Interviewer: The target is the thioredoxin domain of Arabidopsis thaliana protein disulfide isomerase-like 1-5: LLESDPSPNSIEEFCSGLAHGTVSRYYRSEPVPDNENASIVTVVGKTFDGLVLNSRENVLLEVHTPWCVNCEALSKQIEKLAKHFKGFENLVFARIDASANEHTKLQVDDKYPIILLYKSGEKEKPLKLSTKLSAKDIAVFINEELL

The starting design is an 87-residue minibinder: SLAEMAKILQRYLAYLARLLSMGMKRLEYLLEEEEEELEESGGKESKAAIRKKYKKKIKKFFKGHFKTLEEAYDEFIEKMEKAIAAS

Computed backbone of the complex, before any changes:
Amino acid sequence: LLESDPSPNSIEEFCSGLAHGTVSRYYRSEPVPDNENASIVTVVGKTFDGLVLNSRENVLLEVHTPWCVNCEALSKQIEKLAKHFKGFENLVFARIDASANEHTKLQVDDKYPIILLYKSGEKEKPLKLSTKLSAKDIAVFINEELL
Amino acid sequence: SLAEMAKILQRYLAYLARLLSMGMKRLEYLLEEEEEELEESGGKESKAAIRKKYKKKIKKFFKGHFKTLEEAYDEFIEKMEKAIAAS
């Protein structure tokens, strides 16, 4: 229920600011999850800077949506890769739901799932991997790019 | 407050628009992909298999996308109810 006689300027100013782009852009994020002991780190909008861009680690990031037809199969492949590279220093496997999380450096795409490799020291130019590659082929790529 | 409720509504509408845009692009991609496979098909039997495959893909897409829209609406309602209770 709206309060009676709200200030016309405060409501009008808010709406005008939205229309003219003077109200700050809101970037959506899921709540920060508990990643303790996770083999694959769940990244959200609030943690993208810290866990991906500002991390000293190489990050292999799966970008998915709830309506992605092939995301379950890819997630299983990524789990196999995380197990294969267990103990390899400076490599983190991560995932983010693009429908629920936004970030200025995470470009919206129409072909989810997407696999991105954010190399340590080269975070501004992530490498996009084909999702048609097998887990073995992805492992070879990781070895060639990071070793 | 009225400003808080307006903010919650604005954020929901923006999110809904984003979800709809993402969903429309995905559907368009699926339809284009089906058309491309049908053009490359050499036989009637093969075309029927392609159409059946894409019907399943489109159904799965709508199921997942609709669920996401429902969750967005539920979140909006929850936040609005809290804002009303706090006023």

Where does it sit?

Designer: Its first helix runs past the target's Phe14, Tyr26, Ala98, Ser99 and Asp110 to Tyr112. The second reaches target Val69, and both meet target Arg28 and Trp67. All structures and effects here are computed, not measured. Each round makes substitutions in the binder and compares the result with the baseline, the best design so far.

Interviewer: Phe61 rests against target Trp67. Would F61M be worth keeping?

Designer: No, predicted binding declines sharply. No reliable pose emerges, so there are no contacts to explain why.

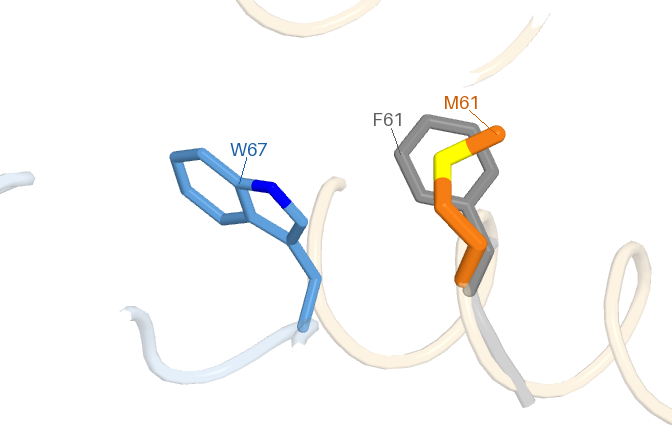
F61M overlaid on the earlier pose by target Trp67, with the old side chain gray, the new one orange and the target blue. These views use one predicted model apiece and draw its polar contacts as dashes; a bond that most other predictions lack is treated as absent in the text.

Interviewer: Arg26 touches target Trp67 and hydrogen-bonds to the backbone of target Tyr112. What is the impact of R26F?

Designer: Computed binding strength decreases. The binder docks differently, with Phe26 against target Leu81, Phe85, Ala135, Lys136 and Ala139. In this sequence, the ring may favor a competing patch.

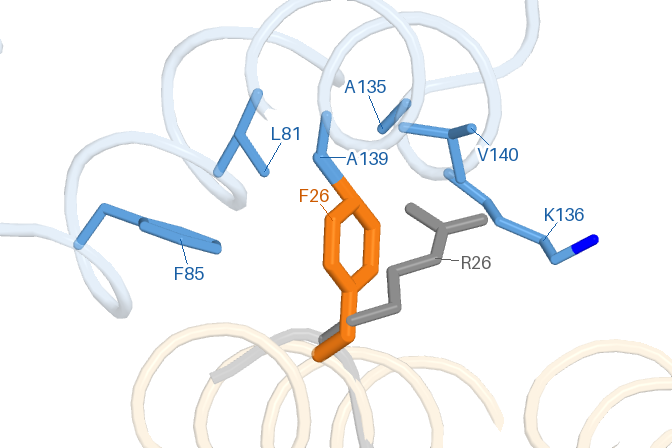
R26F in the new pose, with target Leu81, Phe85, Ala135, Lys136 and Ala139.

Interviewer: Arg11 lies against target Tyr26. Does R11Q reduce affinity?

Designer: Yes, it reduces predicted affinity. Glutamine still touches that tyrosine, but binder Gln10 leaves target Leu18 and binder Arg26 loses its backbone hydrogen bond, so the cost may be indirect.

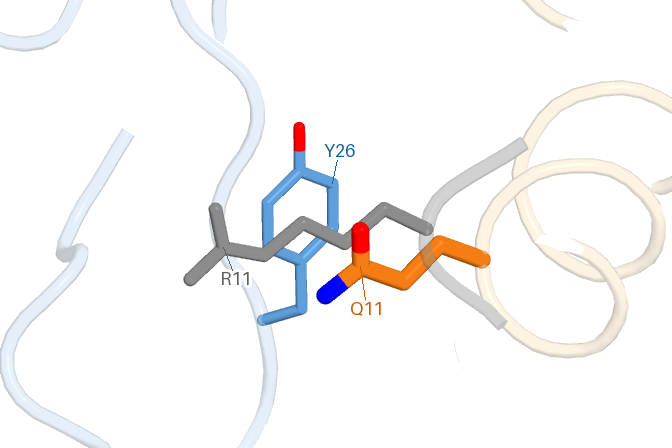
R11Q beside target Tyr26.

Interviewer: Lys7 touches target Phe14, while Tyr15 meets target Arg28 and hydrogen-bonds to the target's Ser99 backbone. Do K7R and Y15N reduce affinity?

Designer: No, modelled affinity seems steady, and the baseline stays. Both packing contacts survive. The hydrogen bond goes and binder Arg18 comes near the like charge of target Arg28, apparently at little net cost.

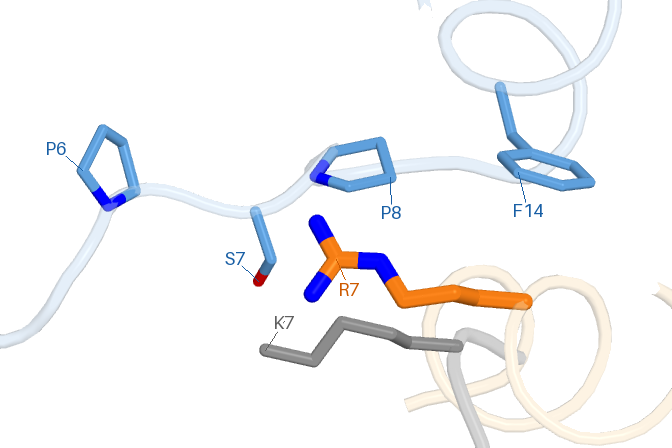
K7R with target Pro6, Ser7, Pro8 and Phe14.

Interviewer: Gly64 only grazes target Pro66 and Trp67. Rate G64A as positive, negative or null for affinity.

Designer: Positive, by prediction, and it enters the baseline. Alanine packs against target Trp67, although binder Lys57 and Lys60 let go of target Val69. The added methyl probably fills a small gap and may also steady the helix.

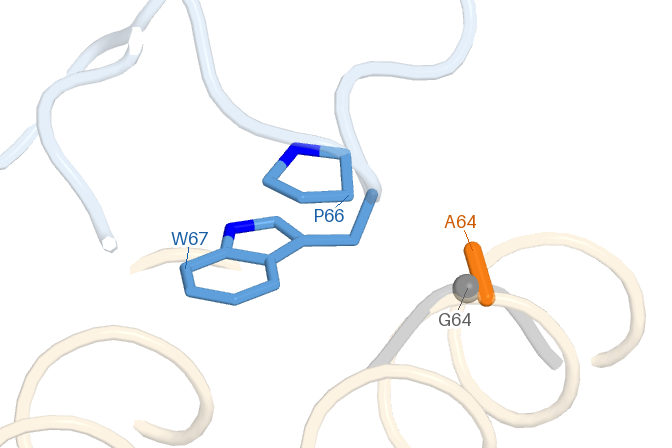
G64A beside target Pro66 and Trp67.

Interviewer: In this baseline, Lys7 and Arg11 both form salt bridges with target Asp5. The lysine also contacts target Pro6, Pro8 and Phe14, and the arginine target Tyr26. Would K7L with R11L be worth adopting?

Designer: No, binding is expected to decline. The leucines still pack on target Pro8, Phe14 and Tyr26, but their side chains cannot form salt bridges or hydrogen bonds. That may be the cost, though I cannot apportion it between them.

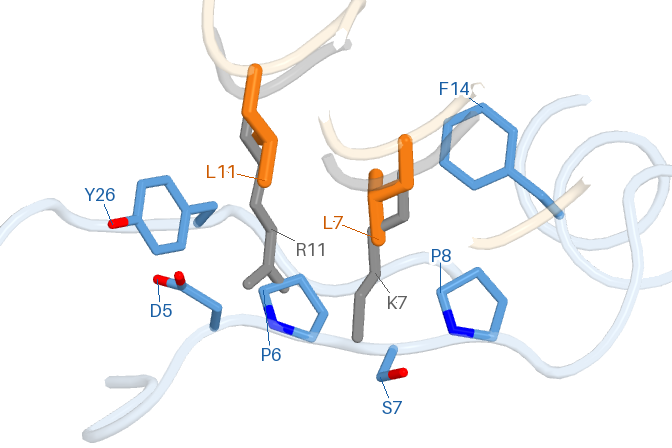
K7L and R11L with target Asp5, Pro8, Phe14 and Tyr26.

Interviewer: Arg26 and Thr68 both lean on target Trp67. What is the impact of R26F with T68V?

Designer: Predicted binding strength increases, and both are carried forward. Phe26 covers target Trp67, Cys68 and Val69, while Val68 meets target Pro66 and Trp67, plausibly burying more of this nonpolar loop. R26F alone hurts the starting design, so its effect may depend on the binder's Ala64 or Val68.

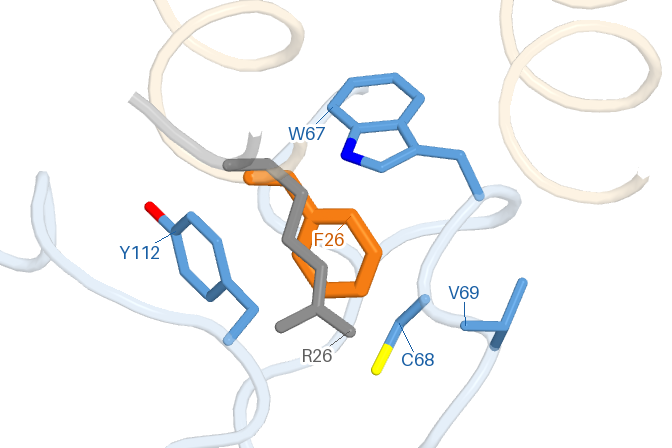
R26F with target Trp67, Cys68, Val69 and Tyr112.

Interviewer: Arg11 still touches target Tyr26, and Phe61 target Trp67. Does R11I with F61M reduce affinity?

Designer: No, it raises computed affinity, and both join the baseline. Each keeps its partner as the pose shifts, and binder Lys25 gains a salt bridge to target Asp110, while binder Glu32 loses one to target Lys111. Methionine now seems to fit, despite its earlier failure, but neither substitution can take the credit alone.

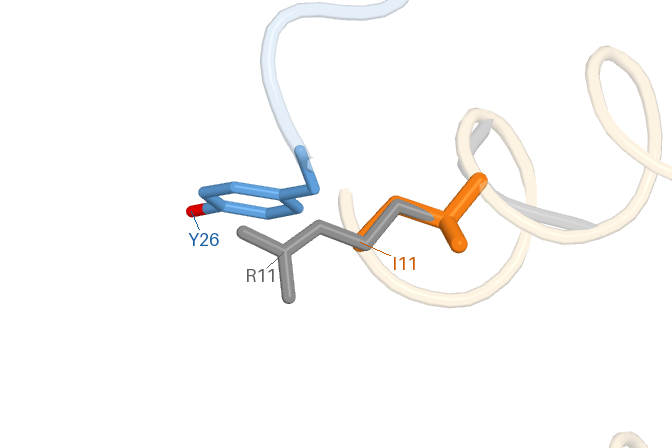
R11I in the new pose beside target Tyr26.

Interviewer: Gln10 now has no steady partner, and Glu75 forms a salt bridge with target Arg28. Do Q10F and E75D reduce affinity?

Designer: Yes, predicted affinity seems to decrease. The pose shifts and Phe10 reaches the target's Ile11, Phe14 and Cys15, but Asp75 scarcely reaches the arginine. Aspartate is probably too short to hold the bridge.

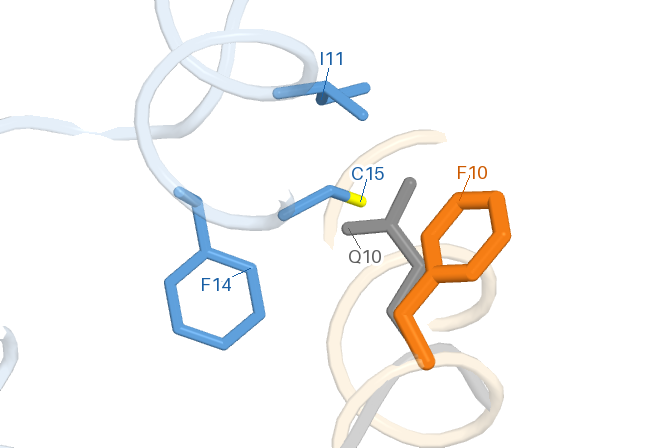
Q10F in the new pose with target Ile11, Phe14 and Cys15.

Interviewer: Gly23 just brushes target Trp67. How would you rate G23D?

Designer: Strongly negative in the prediction. The binder takes a different pose, where Asp23 has no lasting contact. There may be too little room beside the tryptophan, particularly for a charged group.

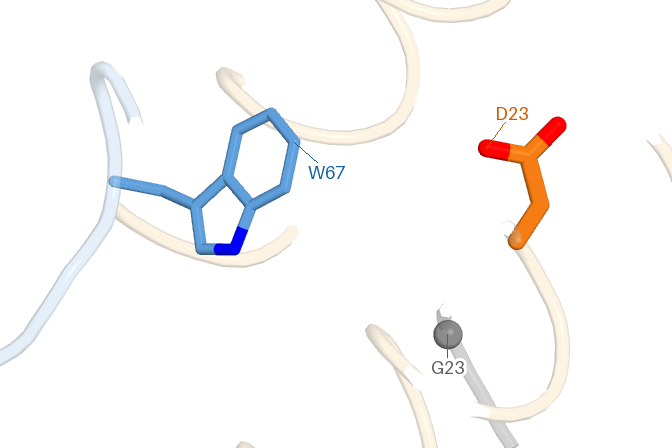
G23D with target Trp67.

Interviewer: The binder's Ile11 rests on target Tyr26, and its Leu19 on target Trp67. Would I11V with L19K be worth keeping?

Designer: No, modelled binding falls steeply. In a shifted pose, Val11 meets target Val23 and Lys19 pairs with target Glu102, while binder Tyr15 and Arg18 lose their hydrogen bonds to the target backbone at Ala98 and Ser99. The new charge may pull the helix out of register.

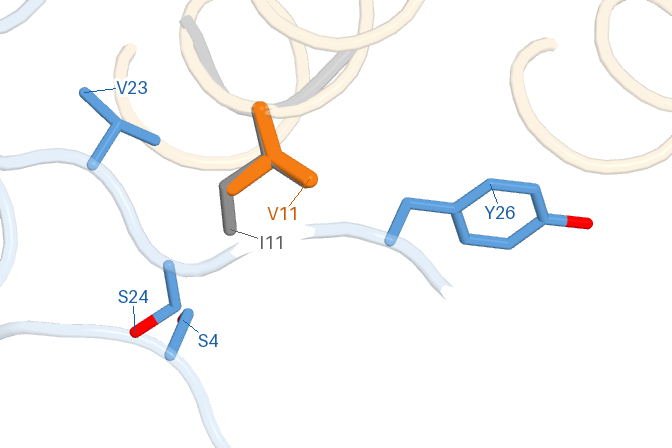
I11V in the new pose with target Ser4, Val23, Ser24 and Tyr26.

Interviewer: Gly23 hardly contacts target Trp67, and Glu32 hardly contacts target Lys111. What is the impact of G23F with E32W?

Designer: Predicted binding strength decreases greatly. Phe23 reaches the target tryptophan, but Trp32 finds no steady partner, and binder Lys25, Leu30 and Lys57 each lose an interaction. Crowding at position 23 would fit both this result and G23D.

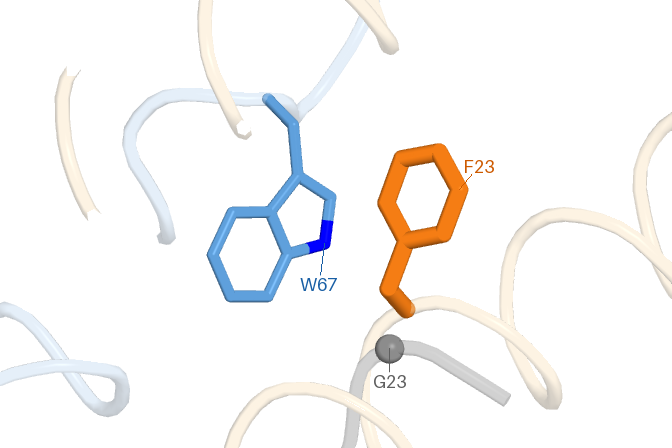
G23F beside target Trp67.

Interviewer: Lys57 currently touches target Val69 and hydrogen-bonds to target Asn70, while Met61 lies on target Trp67. Do K57S and M61A reduce affinity?

Designer: Yes, they greatly reduce computed affinity. The pose changes, with both smaller residues against target Trp67 and Ser57 bonding to its backbone. The longer side chains may be needed to keep the second helix in position.

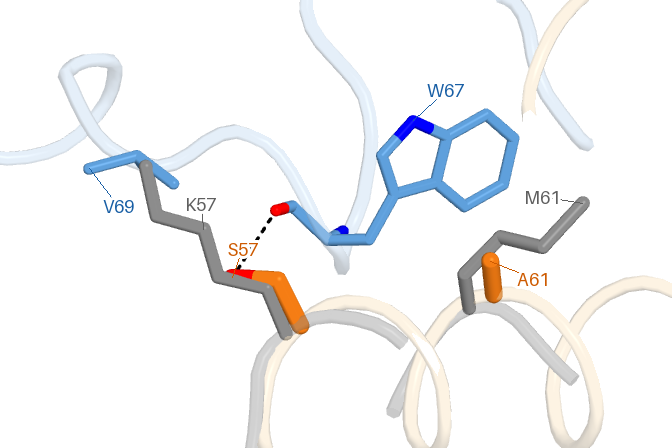
K57S and M61A in the new pose with target Trp67 and Val69.

Interviewer: Tyr15 contacts target Arg28 and Ser99, and His65 touches target Trp67. Do Y15F and H65Y weaken binding?

Designer: No, predicted affinity seems steady, so the baseline stands. The new rings keep the packing on the arginine and tryptophan. As with Y15N, the hydrogen bond to target Ser99 disappears, suggesting that the hydroxyl contributes little.

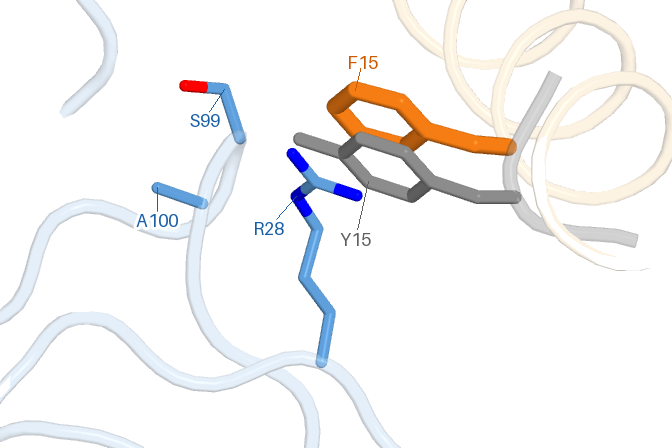
Y15F with target Arg28, Ser99 and Ala100.

Interviewer: Binder Ile11 touches target Tyr26, and binder Phe26 spans target Trp67, Cys68, Val69 and Tyr112. Rate I11V with F26D.

Designer: Negative, the prediction says. Valine keeps its tyrosine contact, but of the ring's partners Asp26 retains only the tryptophan, to which it hydrogen-bonds. That probably cannot repay the lost nonpolar cover, although the valine may share the blame.

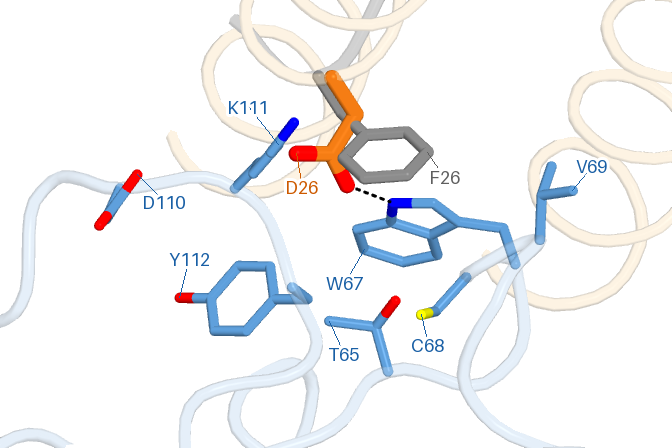
F26D with target Trp67, Cys68, Val69 and Tyr112.

Interviewer: Val68 sits against target Pro66 and Trp67. Would V68M be worth adopting?

Designer: No, binding is expected to decline sharply, and the binder cannot be placed with confidence. A site that accepts threonine and valine may be too shallow for methionine.

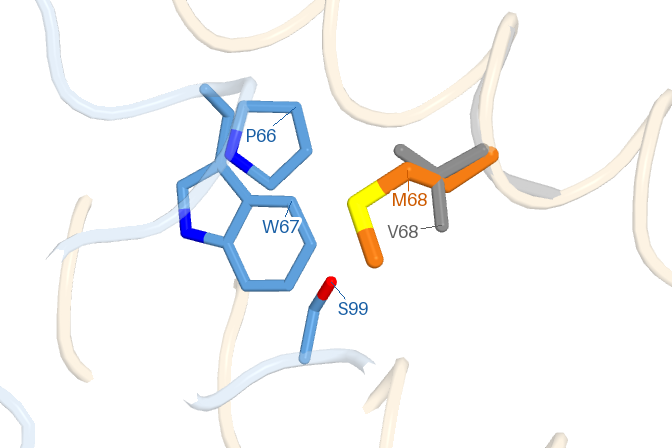
V68M overlaid on the earlier pose with target Pro66, Trp67 and Ser99.

Interviewer: Met22 nestles among target Trp67, Ala98, Ser99 and Tyr112. What is the impact of M22F?

Designer: Computed binding strength drops heavily, with no dependable pose. My inference is that flexible methionine follows a recess that a rigid ring cannot.

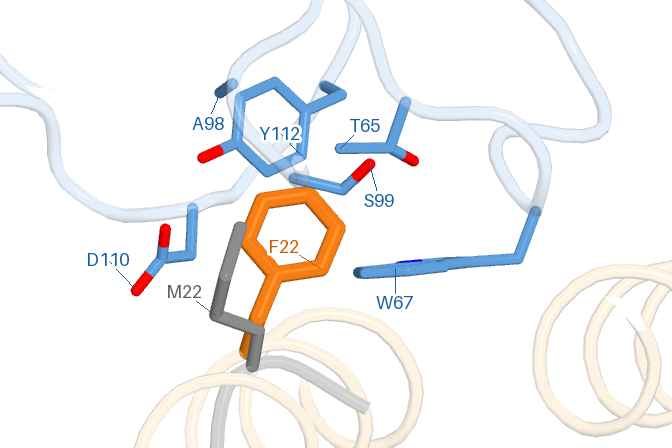
M22F overlaid on the earlier pose with target Trp67, Ala98, Ser99 and Tyr112.

Interviewer: Lys60 lies against target Val69, and His65 against target Trp67. Do K60M and H65F reduce affinity?

Designer: Yes, they reduce predicted affinity. Phe65 keeps its contact, but Met60 only skims the valine, and the binder's polar links to target Asp110 and Asn70 vanish. Since tyrosine seems tolerated at 65, losing the lysine may matter more, but this pair cannot settle that.

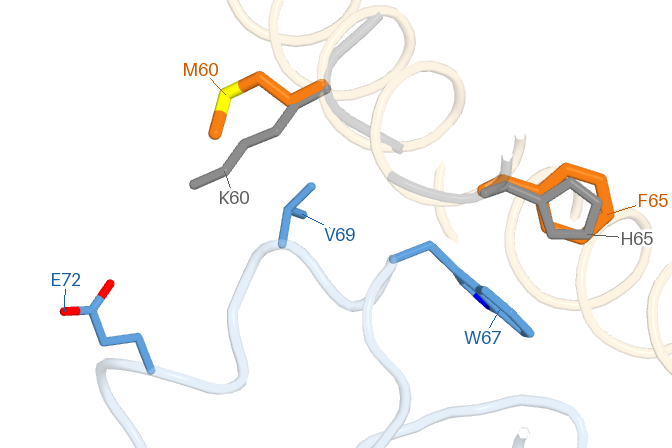
K60M and H65F with target Trp67, Val69 and Glu72.

Interviewer: Ala14 has no consistent contact, while Lys57 holds target Val69 and Asn70. Do A14L and K57S lower affinity?

Designer: Yes, modelled affinity seems to fall a long way. The pose shifts, Leu14 meets target Ser16, and Ser57 nearly loses the valine. Binder Arg18, Lys25 and Phe26 lose interactions too. Both rounds containing K57S fare badly, which hints that the lysine matters, though neither isolates it.

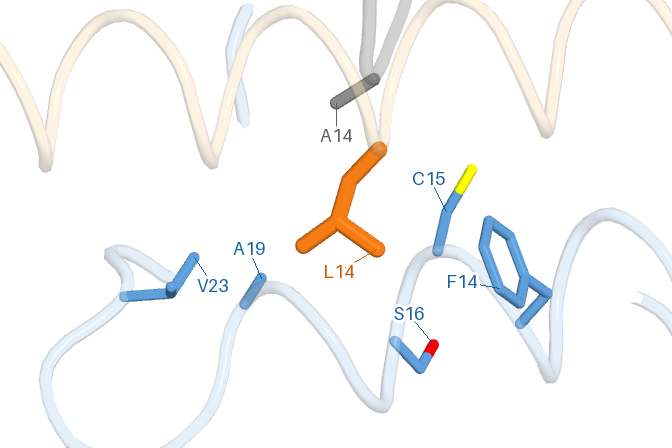
A14L in the new pose with target Phe14, Cys15, Ser16, Ala19 and Val23.

Interviewer: Which design is best overall?

Designer: The one carrying R11I, R26F, F61M, G64A and T68V. It is predicted to bind far better than the start, with a confidently modelled interface: SLAEMAKILQIYLAYLARLLSMGMKFLEYLLEEEEEELEESGGKESKAAIRKKYKKKIKKMFKAHFKVLEEAYDEFIEKMEKAIAAS

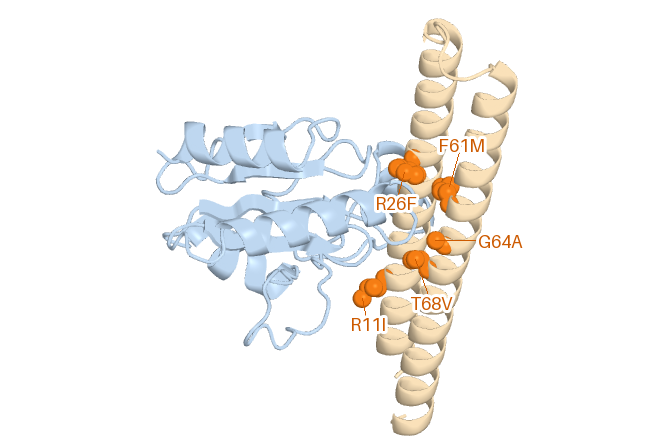
The final complex, with the target pale blue, the binder pale orange and side chains that differ from the start as orange spheres.

Interviewer: What does this target want from a binder?

Designer: The predictions favor a snug, mostly nonpolar collar around target Trp67. The binder builds it from aliphatic Leu19, flexible Met22 and Met61, rings at 26 and 65, and compact Ala64 and Val68, with glycine leaving room at 23. Only the alanine shows its benefit as a single substitution.

Around that collar, the favored design has complementary charges: binder Arg18 pairs with target Glu102, Lys25 with target Asp110, and Glu75 with target Arg28. Binder Arg18 also hydrogen-bonds to the target backbone at Ala98 and Ser99, and long lysines at 57 and 60 lie along target Val69. Isoleucine at 11 rests on target Tyr26, while binder position 15 appears forgiving.

The predictions argue against extra bulk at binder positions 22, 23 and 68, and against an acid at 23. Paired substitutions also caution against lysine at 19, aspartate at 26, and short side chains at 57, 61 and 75. They favor judging each substitution in context, since R26F and F61M each weaken the starting design's predicted binding, yet both belong to the best one.